The binder covers a surface of the target made of several short strands, the loops beside them, the edge of a helix and the glycine-tipped C-terminal tail. The target is a MoaD/ThiS family protein from a Bacteroidota bacterium, possibly just one domain of it, and the binder is an antibody Fv. All structures and outcomes here come from computation, and none is a measurement.

Target sequence: MSIQVKLFGPLVDAAGKAEIKIKDIEDTFSLKQEILCQYPAMKDFIFLISVNRKIVKENSTLKSGDEIALLPPFAGG

Starting design: VH: EVKLVESGGGLVKPGGSLKLSCAASGFNIDDHFMSWVRQTADKRLEWVASINPVDMTVYSGSVKGRFTISRDIARNILYLQMSSLRSEDTAMYYCARIEGLDFYFEYWGQGTLVTVSA VL: DVVVTQTPLSLPVSLGDQASISCRSSQSLLDSNGDYYLEWYLQKPGQSPKLLIYKASNRASGVPDRFSGSGSGTDFTLKISRVEAEDLGVYYCFQNLHIPYTFGGGTKLEIK

Modelled complex:
Amino acid sequence: MSIQVKLFGPLVDAAGKAEIKIKDIEDTFSLKQEILCQYPAMKDFIFLISVNRKIVKENSTLKSGDEIALLPPFAGG
Amino acid sequence: EVKLVESGGGLVKPGGSLKLSCAASGFNIDDHFMSWVRQTADKRLEWVASINPVDMTVYSGSVKGRFTISRDIARNILYLQMSSLRSEDTAMYYCARIEGLDFYFEYWGQGTLVTVSA
Amino acid sequence: DVVVTQTPLSLPVSLGDQASISCRSSQSLLDSNGDYYLEWYLQKPGQSPKLLIYKASNRASGVPDRFSGSGSGTDFTLKISRVEAEDLGVYYCFQNLHIPYTFGGGTKLEIK
Repeated sequence: MSIQVKLFGPLVDAAGKAEIKIKDIEDTFSLKQEILCQYPAMKDFIFLISVNRKIVKENSTLKSGDEIALLPPFAGG
Repeated sequence: EVKLVESGGGLVKPGGSLKLSCAASGFNIDDHFMSWVRQTADKRLEWVASINPVDMTVYSGSVKGRFTISRDIARNILYLQMSSLRSEDTAMYYCARIEGLDFYFEYWGQGTLVTVSA
Repeated sequence: DVVVTQTPLSLPVSLGDQASISCRSSQSLLDSNGDYYLEWYLQKPGQSPKLLIYKASNRASGVPDRFSGSGSGTDFTLKISRVEAEDLGVYYCFQNLHIPYTFGGGTKLEIK
């Protein structure tokens, strides 16, 4: 299962790209761990995870076609 | 249906305090960015403060140190504690929900009027 | 603070006219992901403001296509191709890239 992740604000600079594709991820906890493994610079940032335009704070199951975004704590950063 | 209802406005003397409430229904404020925006009698709009789903806060320079935005998640209420009020704080105060991806003011309440006058 | 300047302050029109409102920012509103953090709101008499345009050019849900937003960097424009009576009110631009977030001073669209 392939998940497309959009990045916003300073996270784009930290990852060097605005979108990330991640394979074989089943939930938001595993997604965060994989992203931080591939993009260690993001460990220095606070970010929120959005699934289908809703901020999630607990581990959530992911499905094919889900819209995933990593957001700064406020607009602009 | 999403609904935001502000209350707690009134007449107060300079130097006084008020606490505004915004009762939210149709969604959990725990999951959303929320803001206060005010409108003065000359119709100018001013962003006042915002709070995010993890309780981080930011303020306009004109209110920083005097106002505190906060939430009661159990009651689903957003607050604005206002202190050291000045005549220039006189305005209609709106509560707004911010859309979580594109960050625009998605829903607005009808406002509560604060008048600061000697 | 980023200053956002709207012109004109008052825009008298006849119904059916095209209307154009300018918003100029003292700093670029371009974010690293290529978006411009400039919004347009309409406040009709006795109502709360309502979103028209976000990210400079995207119409909000339910907004008629006679409204269009354009611009880049520091200069932005809202156009109404054919003004209708329900379009009357005060228009505001708003930047939310730079804290503190700031509104333009407003443009009153009114019948001449």

Residues are numbered sequentially along each chain, with no antibody numbering scheme. At the start, the heavy chain's CDR-H1 and CDR-H2 lie over target Leu48, Ile55, Lys57, Pro73 and Phe74. CDR-H3 reaches target Phe8, Arg53 and the tail, while the light chain meets target Val12, Asp13 and Ala75. Each mutant is made from the working design, the best one so far, and is compared with it.

With heavy-chain Asn52 to Tyr and light-chain Asp31 to His, predicted binding weakens sharply. Asn52 hydrogen-bonds to the backbone of target Pro73 and rests against target Phe74, whereas Asp31 only grazes target Gly9. The mutant has no reliable modelled pose, so its contacts are unknown. A bulky ring may not fit where the small amide sits, but either edit could be responsible. Neither is kept.

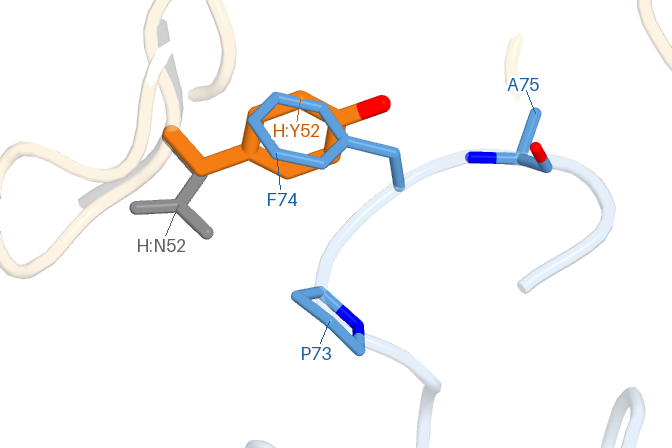
Heavy-chain Asn52 to Tyr, laid onto the earlier design's pose near target Pro73, Phe74 and Ala75, with the old side chain gray, the new one orange and target residues blue. Here and below, any dashes link polar atoms that lie close in one sampled model; some don't hold up in repeat predictions, and the text doesn't count them.

After heavy-chain Leu101 to Met, the binder is predicted to bind about as before. Leucine lies against target Phe8 and Arg53. The longer, more flexible methionine keeps both and extends to target Lys6, Glu67 and Ala69, and light-chain Asp31 gains a hydrogen bond to the backbone of target Gly9. The extra reach brings no evident benefit, and Leu101 stays.

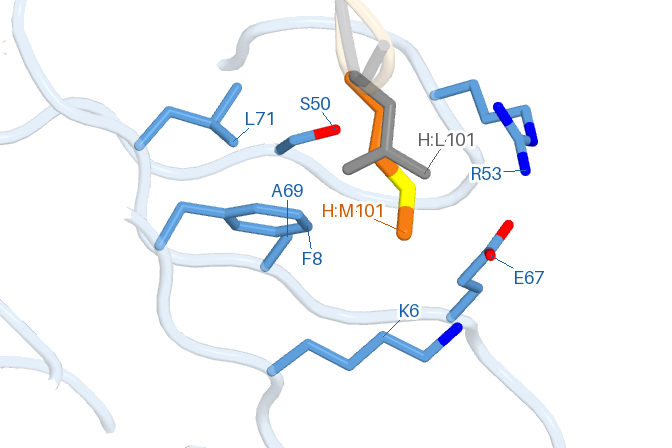
Heavy-chain Leu101 to Met, with target Lys6, Phe8, Arg53, Glu67 and Ala69.

If heavy-chain Pro53 to Met and light-chain Asp31 to Asn are applied, binding is expected to go down. Met53 keeps proline's packing on target Ile55 and its backbone hydrogen bond to target Lys57, and Asn31 stays at the margin. The losses lie elsewhere in the heavy chain: Phe33 leaves target Ile55, Phe103 leaves target Leu71, and Asp102 loses its salt bridge to target Arg53. Proline's rigidity may help position the loops, though the paired edit leaves this uncertain. Both edits are dropped.

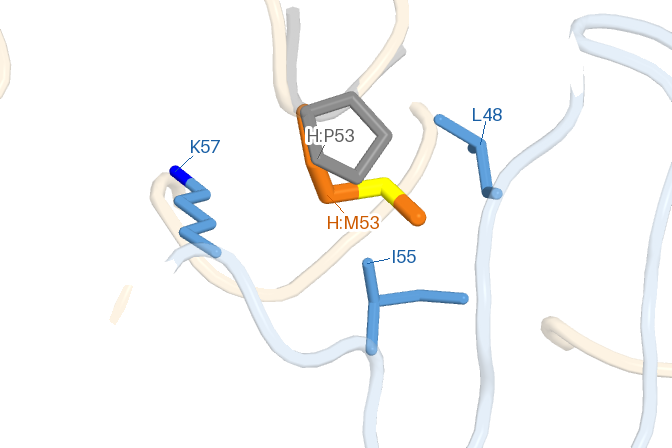
Heavy-chain Pro53 to Met, with target Leu48, Ile55 and Lys57.

With light-chain Tyr37 to Gln and Leu97 to Val, predicted binding holds steady. Both original residues only brush the target around Ala75 and Gly76. Gln37 has no lasting contact, and Val97 remains peripheral. Light-chain Asn33 gains a hydrogen bond to the backbone of target Gly9 while the heavy-chain Asp102 salt bridge disappears, so gains and losses may cancel. The working design is unchanged.

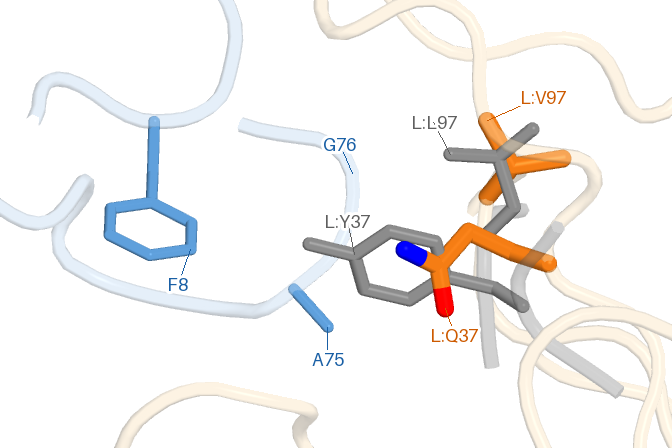
Light-chain Tyr37 to Gln and Leu97 to Val, with target Phe8, Ala75 and Gly76.

After heavy-chain Gly100 to Ala and light-chain Leu97 to Asn, the binder is predicted to bind tighter. Gly100 hardly reaches target Ile55, but alanine's methyl group packs against it. Asn97 replaces a glancing hydrophobic contact with hydrogen bonds to the backbone of target Gly77, which light-chain Ser32 now bonds to as well. A polar partner plausibly suits a glycine tail, which offers little except backbone. Some packing on target Phe8, Val12 and Leu71 is lost. Both edits enter the working design, with their separate shares unknown.

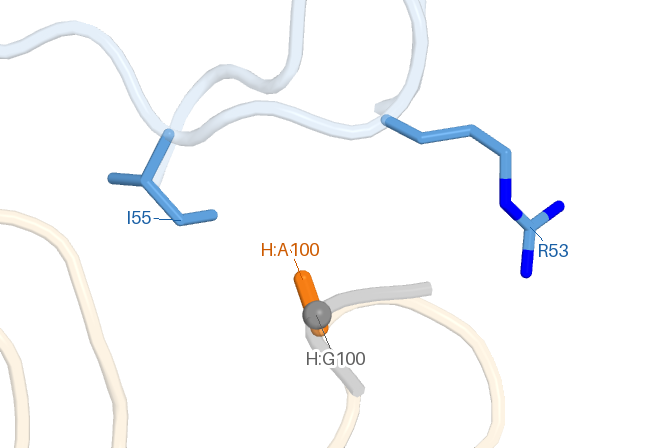
Heavy-chain Gly100 to Ala, with target Arg53 and Ile55.

If light-chain Asn96 to Ser is applied, predicted binding goes up. Asn96 presses on target Ala75, while the smaller serine only skims Ala75 and Gly76. In the heavy chain, Phe33 trades target Ile55 for Pro73 and Phe74, and Leu101 regains target Phe8. Some hydrogen bonding to target Gly77 is lost. The extra room may let the tail settle more comfortably against the heavy chain. Ser96 is carried forward.

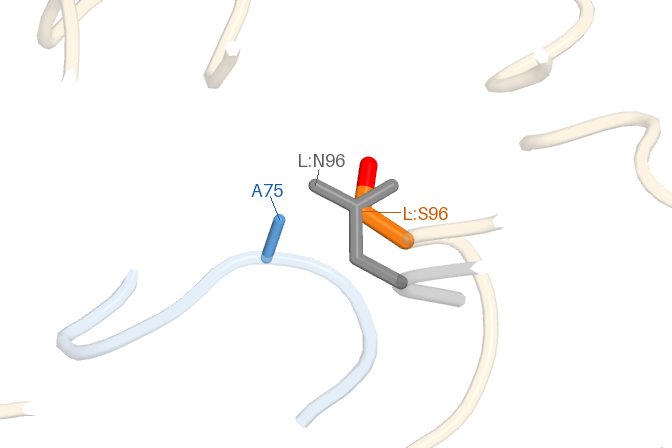
Light-chain Asn96 to Ser, with target Ala75.

With heavy-chain Asn52 to Gln and Pro53 to Thr, modelled binding weakens greatly. Gln52 lies against target Pro73 and Phe74 but no longer hydrogen-bonds to the Pro73 backbone. Thr53 retains the contacts with target Ile55 and Lys57 but loses proline's packing on target Leu48. Heavy-chain Phe33 also slips off target Phe74. Glutamine offers the same amide one carbon farther out, so the bond probably depends on exact reach. The pair is discarded.

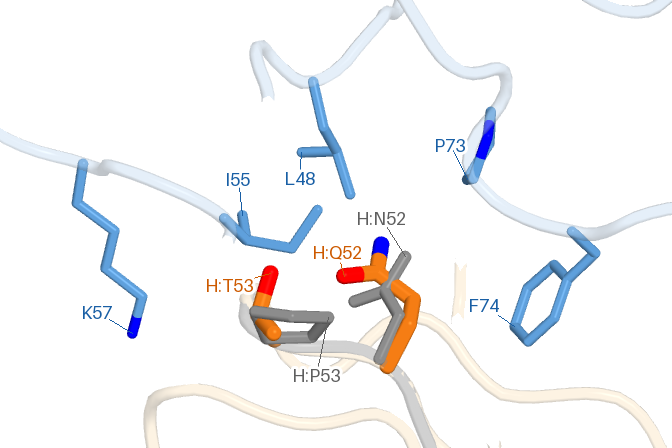
Heavy-chain Asn52 to Gln and Pro53 to Thr, with target Leu48, Ile55, Lys57, Pro73 and Phe74.

After heavy-chain Met56 to Ile and light-chain Ser96 back to Asn, the binder is expected to bind more loosely. Ile56 touches the same target residues as methionine: Ile46, Pro73 and Phe74. Asn96 returns to target Ala75, and light-chain Ser32 bonds to target Gly77 again, but heavy-chain Phe33 loses target Pro73. Undoing the favorable serine could explain the decline, so this says little about isoleucine. Met56 and Ser96 remain.

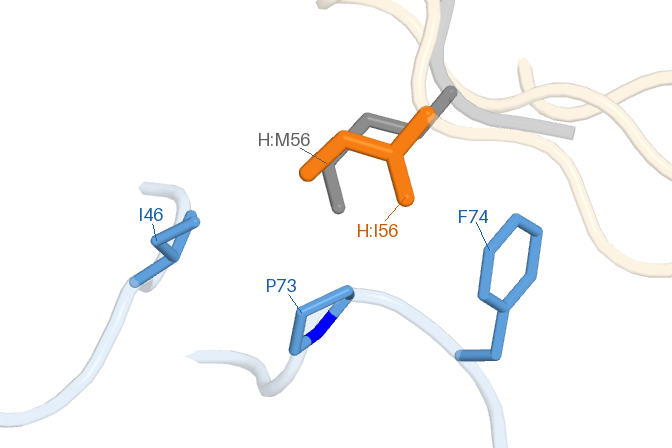
Heavy-chain Met56 to Ile, with target Ile46, Pro73 and Phe74.

If heavy-chain Asn52 to Ile and light-chain His98 to Thr are applied, predicted binding falls steeply. Ile52 packs against target Pro73 and Phe74, but its side chain cannot form a hydrogen bond. Heavy-chain Phe33 and Ser50 both lose target Phe74, while light-chain position 98 is marginal with either residue. Tyr, Gln and Ile at heavy-chain 52 all accompany large drops, which points to Asn52 even though none is tested alone. Neither edit is adopted.

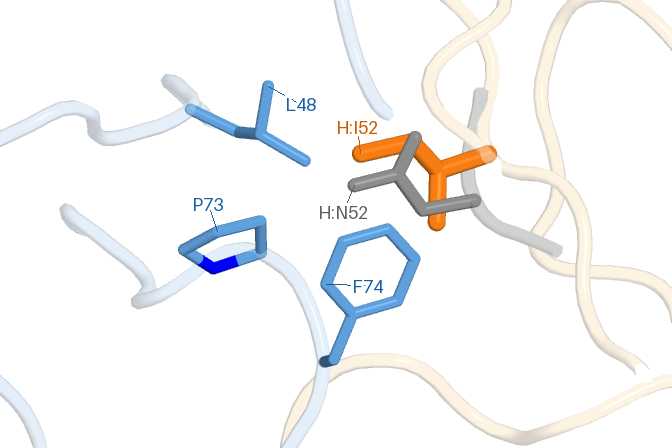
Heavy-chain Asn52 to Ile, with target Leu48, Pro73 and Phe74.

With heavy-chain Asp30 to Val and light-chain Ile99 to Asn, computed binding weakens. Asp30 holds target Lys57 through a salt bridge and a backbone hydrogen bond, and the uncharged valine keeps neither. Asn99 gives up isoleucine's packing on target Gly76, and heavy-chain Pro53 loses target Leu48. Heavy-chain Arg71 no longer sits near the like-charged target Lys57, but any relief appears too small to compensate. Either edit could account for the loss, and both are set aside.

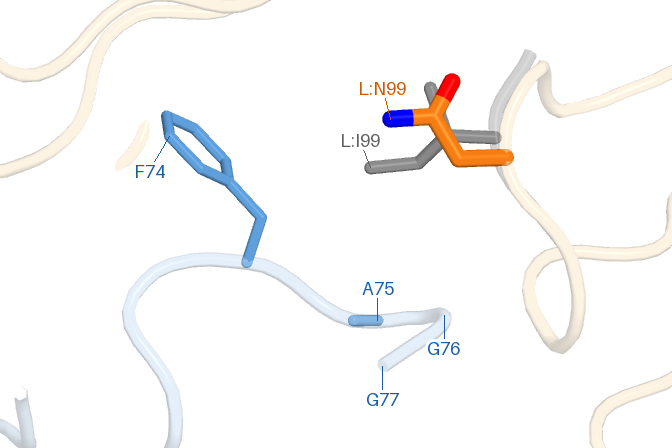
Light-chain Ile99 to Asn, with target Phe74, Ala75, Gly76 and Gly77.

After heavy-chain Ile51 to Val and Val58 to Tyr, the binder is predicted to bind less tightly. Position 51 has only a faint contact with target Phe74 either way. Tyr58 packs on that ring as valine does, but heavy-chain Met56 loses its contact with it. The larger tyrosine may crowd an already well-surrounded residue, although shortening Ile51 could also alter the loop's support. The working design keeps Ile51 and Val58.

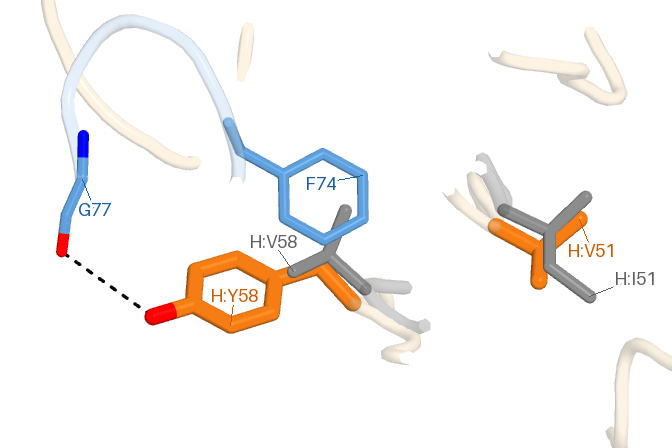
Heavy-chain Val58 to Tyr and Ile51 to Val, with target Phe74 and Gly77.

If heavy-chain Leu101 to Val and light-chain Asn33 to Asp are applied, binding is expected to rise. The shorter valine keeps target Phe8 and Arg53 while giving up Ala69 and Leu71. Asn33 hydrogen-bonds to the backbone of target Leu7, whereas Asp33 bonds to that of Gly9 and packs on Phe8. Light-chain Asp31 also bonds to the Gly9 backbone, and light-chain Ser32 leaves target Val12. Better anchoring of CDR-L1 may explain the gain, but the edits cannot be separated. Both join the working design.

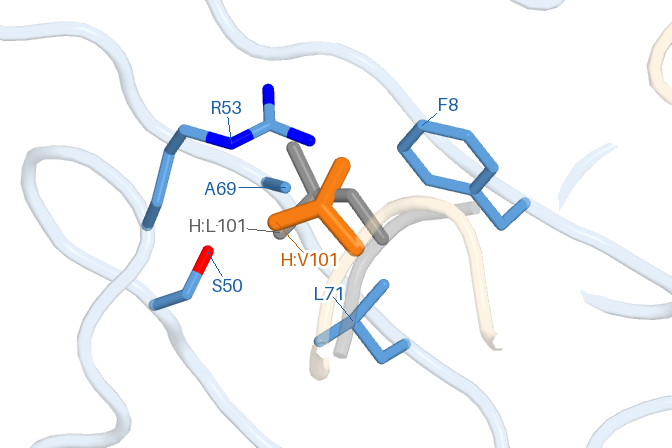
Heavy-chain Leu101 to Val, with target Phe8, Arg53, Ala69 and Leu71.

With heavy-chain Asp102 to Asn, predicted binding weakens. Aspartate forms a salt bridge with target Arg53, while asparagine, nearly the same shape but neutral, scarcely reaches it. No other contact changes, making this the cleanest evidence that negative charge helps here. Asp102 is retained.

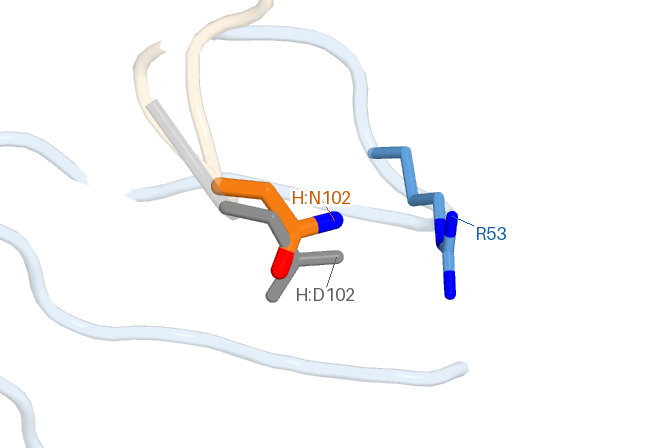
Heavy-chain Asp102 to Asn, with target Arg53.

After heavy-chain Val101 to Gln and light-chain Asp31 to Tyr, the modelled binder binds far more loosely. Gln101 keeps valine's contacts, adds target Ala69 and Leu71, and hydrogen-bonds to target Ser50 and Glu67. Tyr31 trades aspartate's bond to the backbone of target Gly9 for one to Gly76, and packs on both glycines. Light-chain Ser32 loses its bond to target Asp13, and some packing on target Leu48 and Gly76 goes too. The contacts do not readily explain so large a drop, though burying a polar amide or fitting in the ring may be costly. Neither edit is kept.

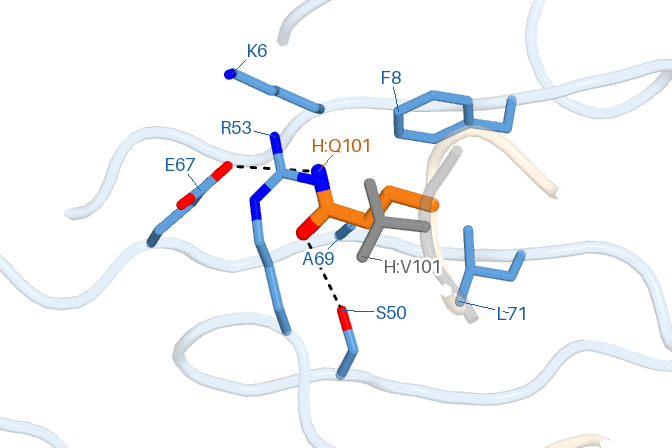
Heavy-chain Val101 to Gln, with target Phe8, Ser50, Arg53, Glu67, Ala69 and Leu71.

If heavy-chain Phe103 to Pro and light-chain Tyr37 to Trp are applied, predicted binding goes down a long way. Phe103 lies against target Phe74 and Ala75, and proline retains only Ala75. Tyr37, which by now packs on target Ala75, gives way to a tryptophan with no stable contact. Light-chain Asp33 also loses its bond to target Gly9. The tail probably loses support from both chains, and proline may distort CDR-H3. The pair is dropped.

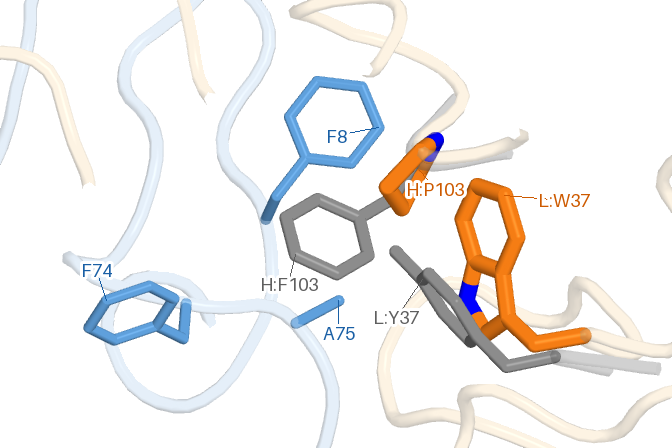
Heavy-chain Phe103 to Pro and light-chain Tyr37 to Trp, with target Phe8, Phe74 and Ala75.

With light-chain Asp35 to Gly, computed binding stays about level. Asp35 only brushes target Phe8, and glycine makes no persistent contact, while light-chain Ser32 regains target Val12. This side chain seems to contribute little, and the working design stays as it is.

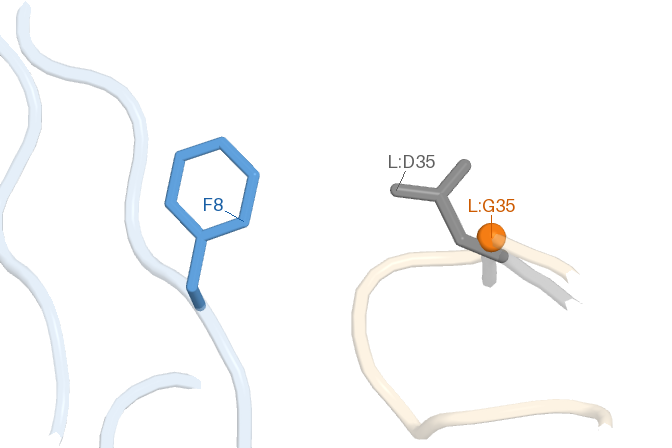
Light-chain Asp35 to Gly, with target Phe8.

After heavy-chain Phe103 to Ala and light-chain Ser32 to Gly, the binder is expected to bind much more weakly. Ala103 loses target Phe74 and hardly reaches Ala75. Gly32 lacks the hydroxyl that serine offers target Asp13, and that hydrogen bond is gone. Light-chain Asp33 and Tyr37 also let go of target Gly9 and Ala75, respectively. Both mutants lacking the Phe103 ring fall heavily, suggesting that it matters, although each carries another edit. These edits are not adopted.

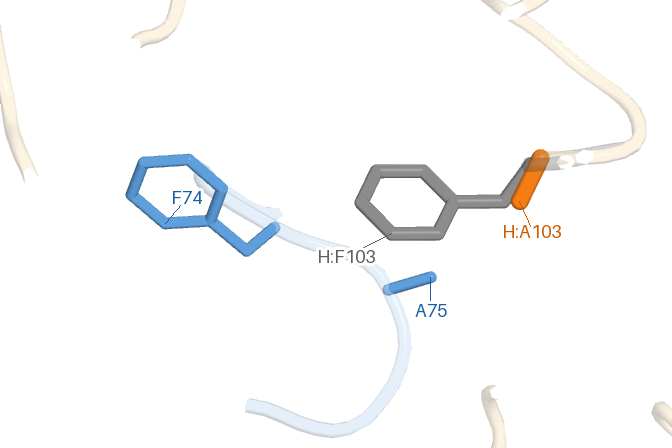
Heavy-chain Phe103 to Ala, with target Phe74 and Ala75.

The best design overall carries heavy-chain Gly100 to Ala and Leu101 to Val, with light-chain Asn33 to Asp, Asn96 to Ser and Leu97 to Asn. It is predicted to bind far better than the starting design, and its interface is modelled with confidence.

Final design: VH: EVKLVESGGGLVKPGGSLKLSCAASGFNIDDHFMSWVRQTADKRLEWVASINPVDMTVYSGSVKGRFTISRDIARNILYLQMSSLRSEDTAMYYCARIEAVDFYFEYWGQGTLVTVSA VL: DVVVTQTPLSLPVSLGDQASISCRSSQSLLDSDGDYYLEWYLQKPGQSPKLLIYKASNRASGVPDRFSGSGSGTDFTLKISRVEAEDLGVYYCFQSNHIPYTFGGGTKLEIK

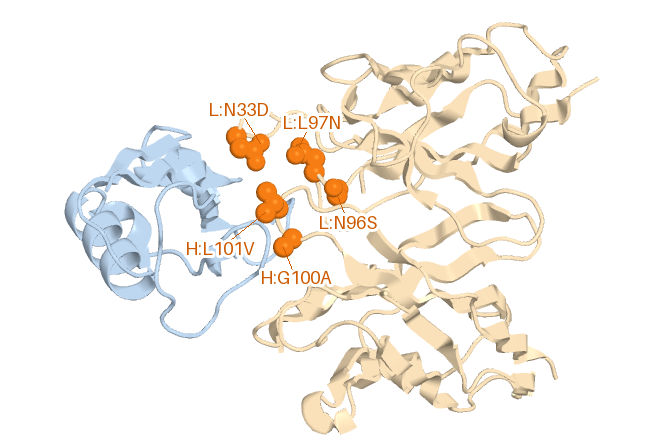
The whole final complex, with the target pale blue, the binder pale orange and the side chains that differ from the start as orange spheres.

The predictions favor a binder that closely surrounds target Pro73, Phe74 and Ala75. That means a short amide at heavy-chain 52 to bond to the target backbone, an aromatic ring at heavy-chain 103, and nonpolar packing from heavy-chain Phe33, Met56 and Val58. Heavy-chain Pro53 and Ala100 cover the neighboring hydrophobic patch at target Leu48 and Ile55, and a nonpolar residue at heavy-chain 101 suits target Phe8 without needing to be long.

Around this core, the predictions favor acids facing the target's basic residues: heavy-chain Asp102, alongside Glu99, for Arg53 and, less certainly, heavy-chain Asp30 for Lys57. On the light chain, they favor small polar side chains, with Asp31 and Asp33 at the backbone of target Gly9, Ser32 at target Asp13, and Ser96 and Asn97 beside the tail.

The changes to avoid are replacing heavy-chain Asn52 or Pro53, removing the ring of heavy-chain Phe103, neutralizing heavy-chain Asp102, and putting rings at light-chain 31 or heavy-chain 58. Of these, only the Asp102 edit is tested alone. Reaching more of the target does not by itself improve predicted binding.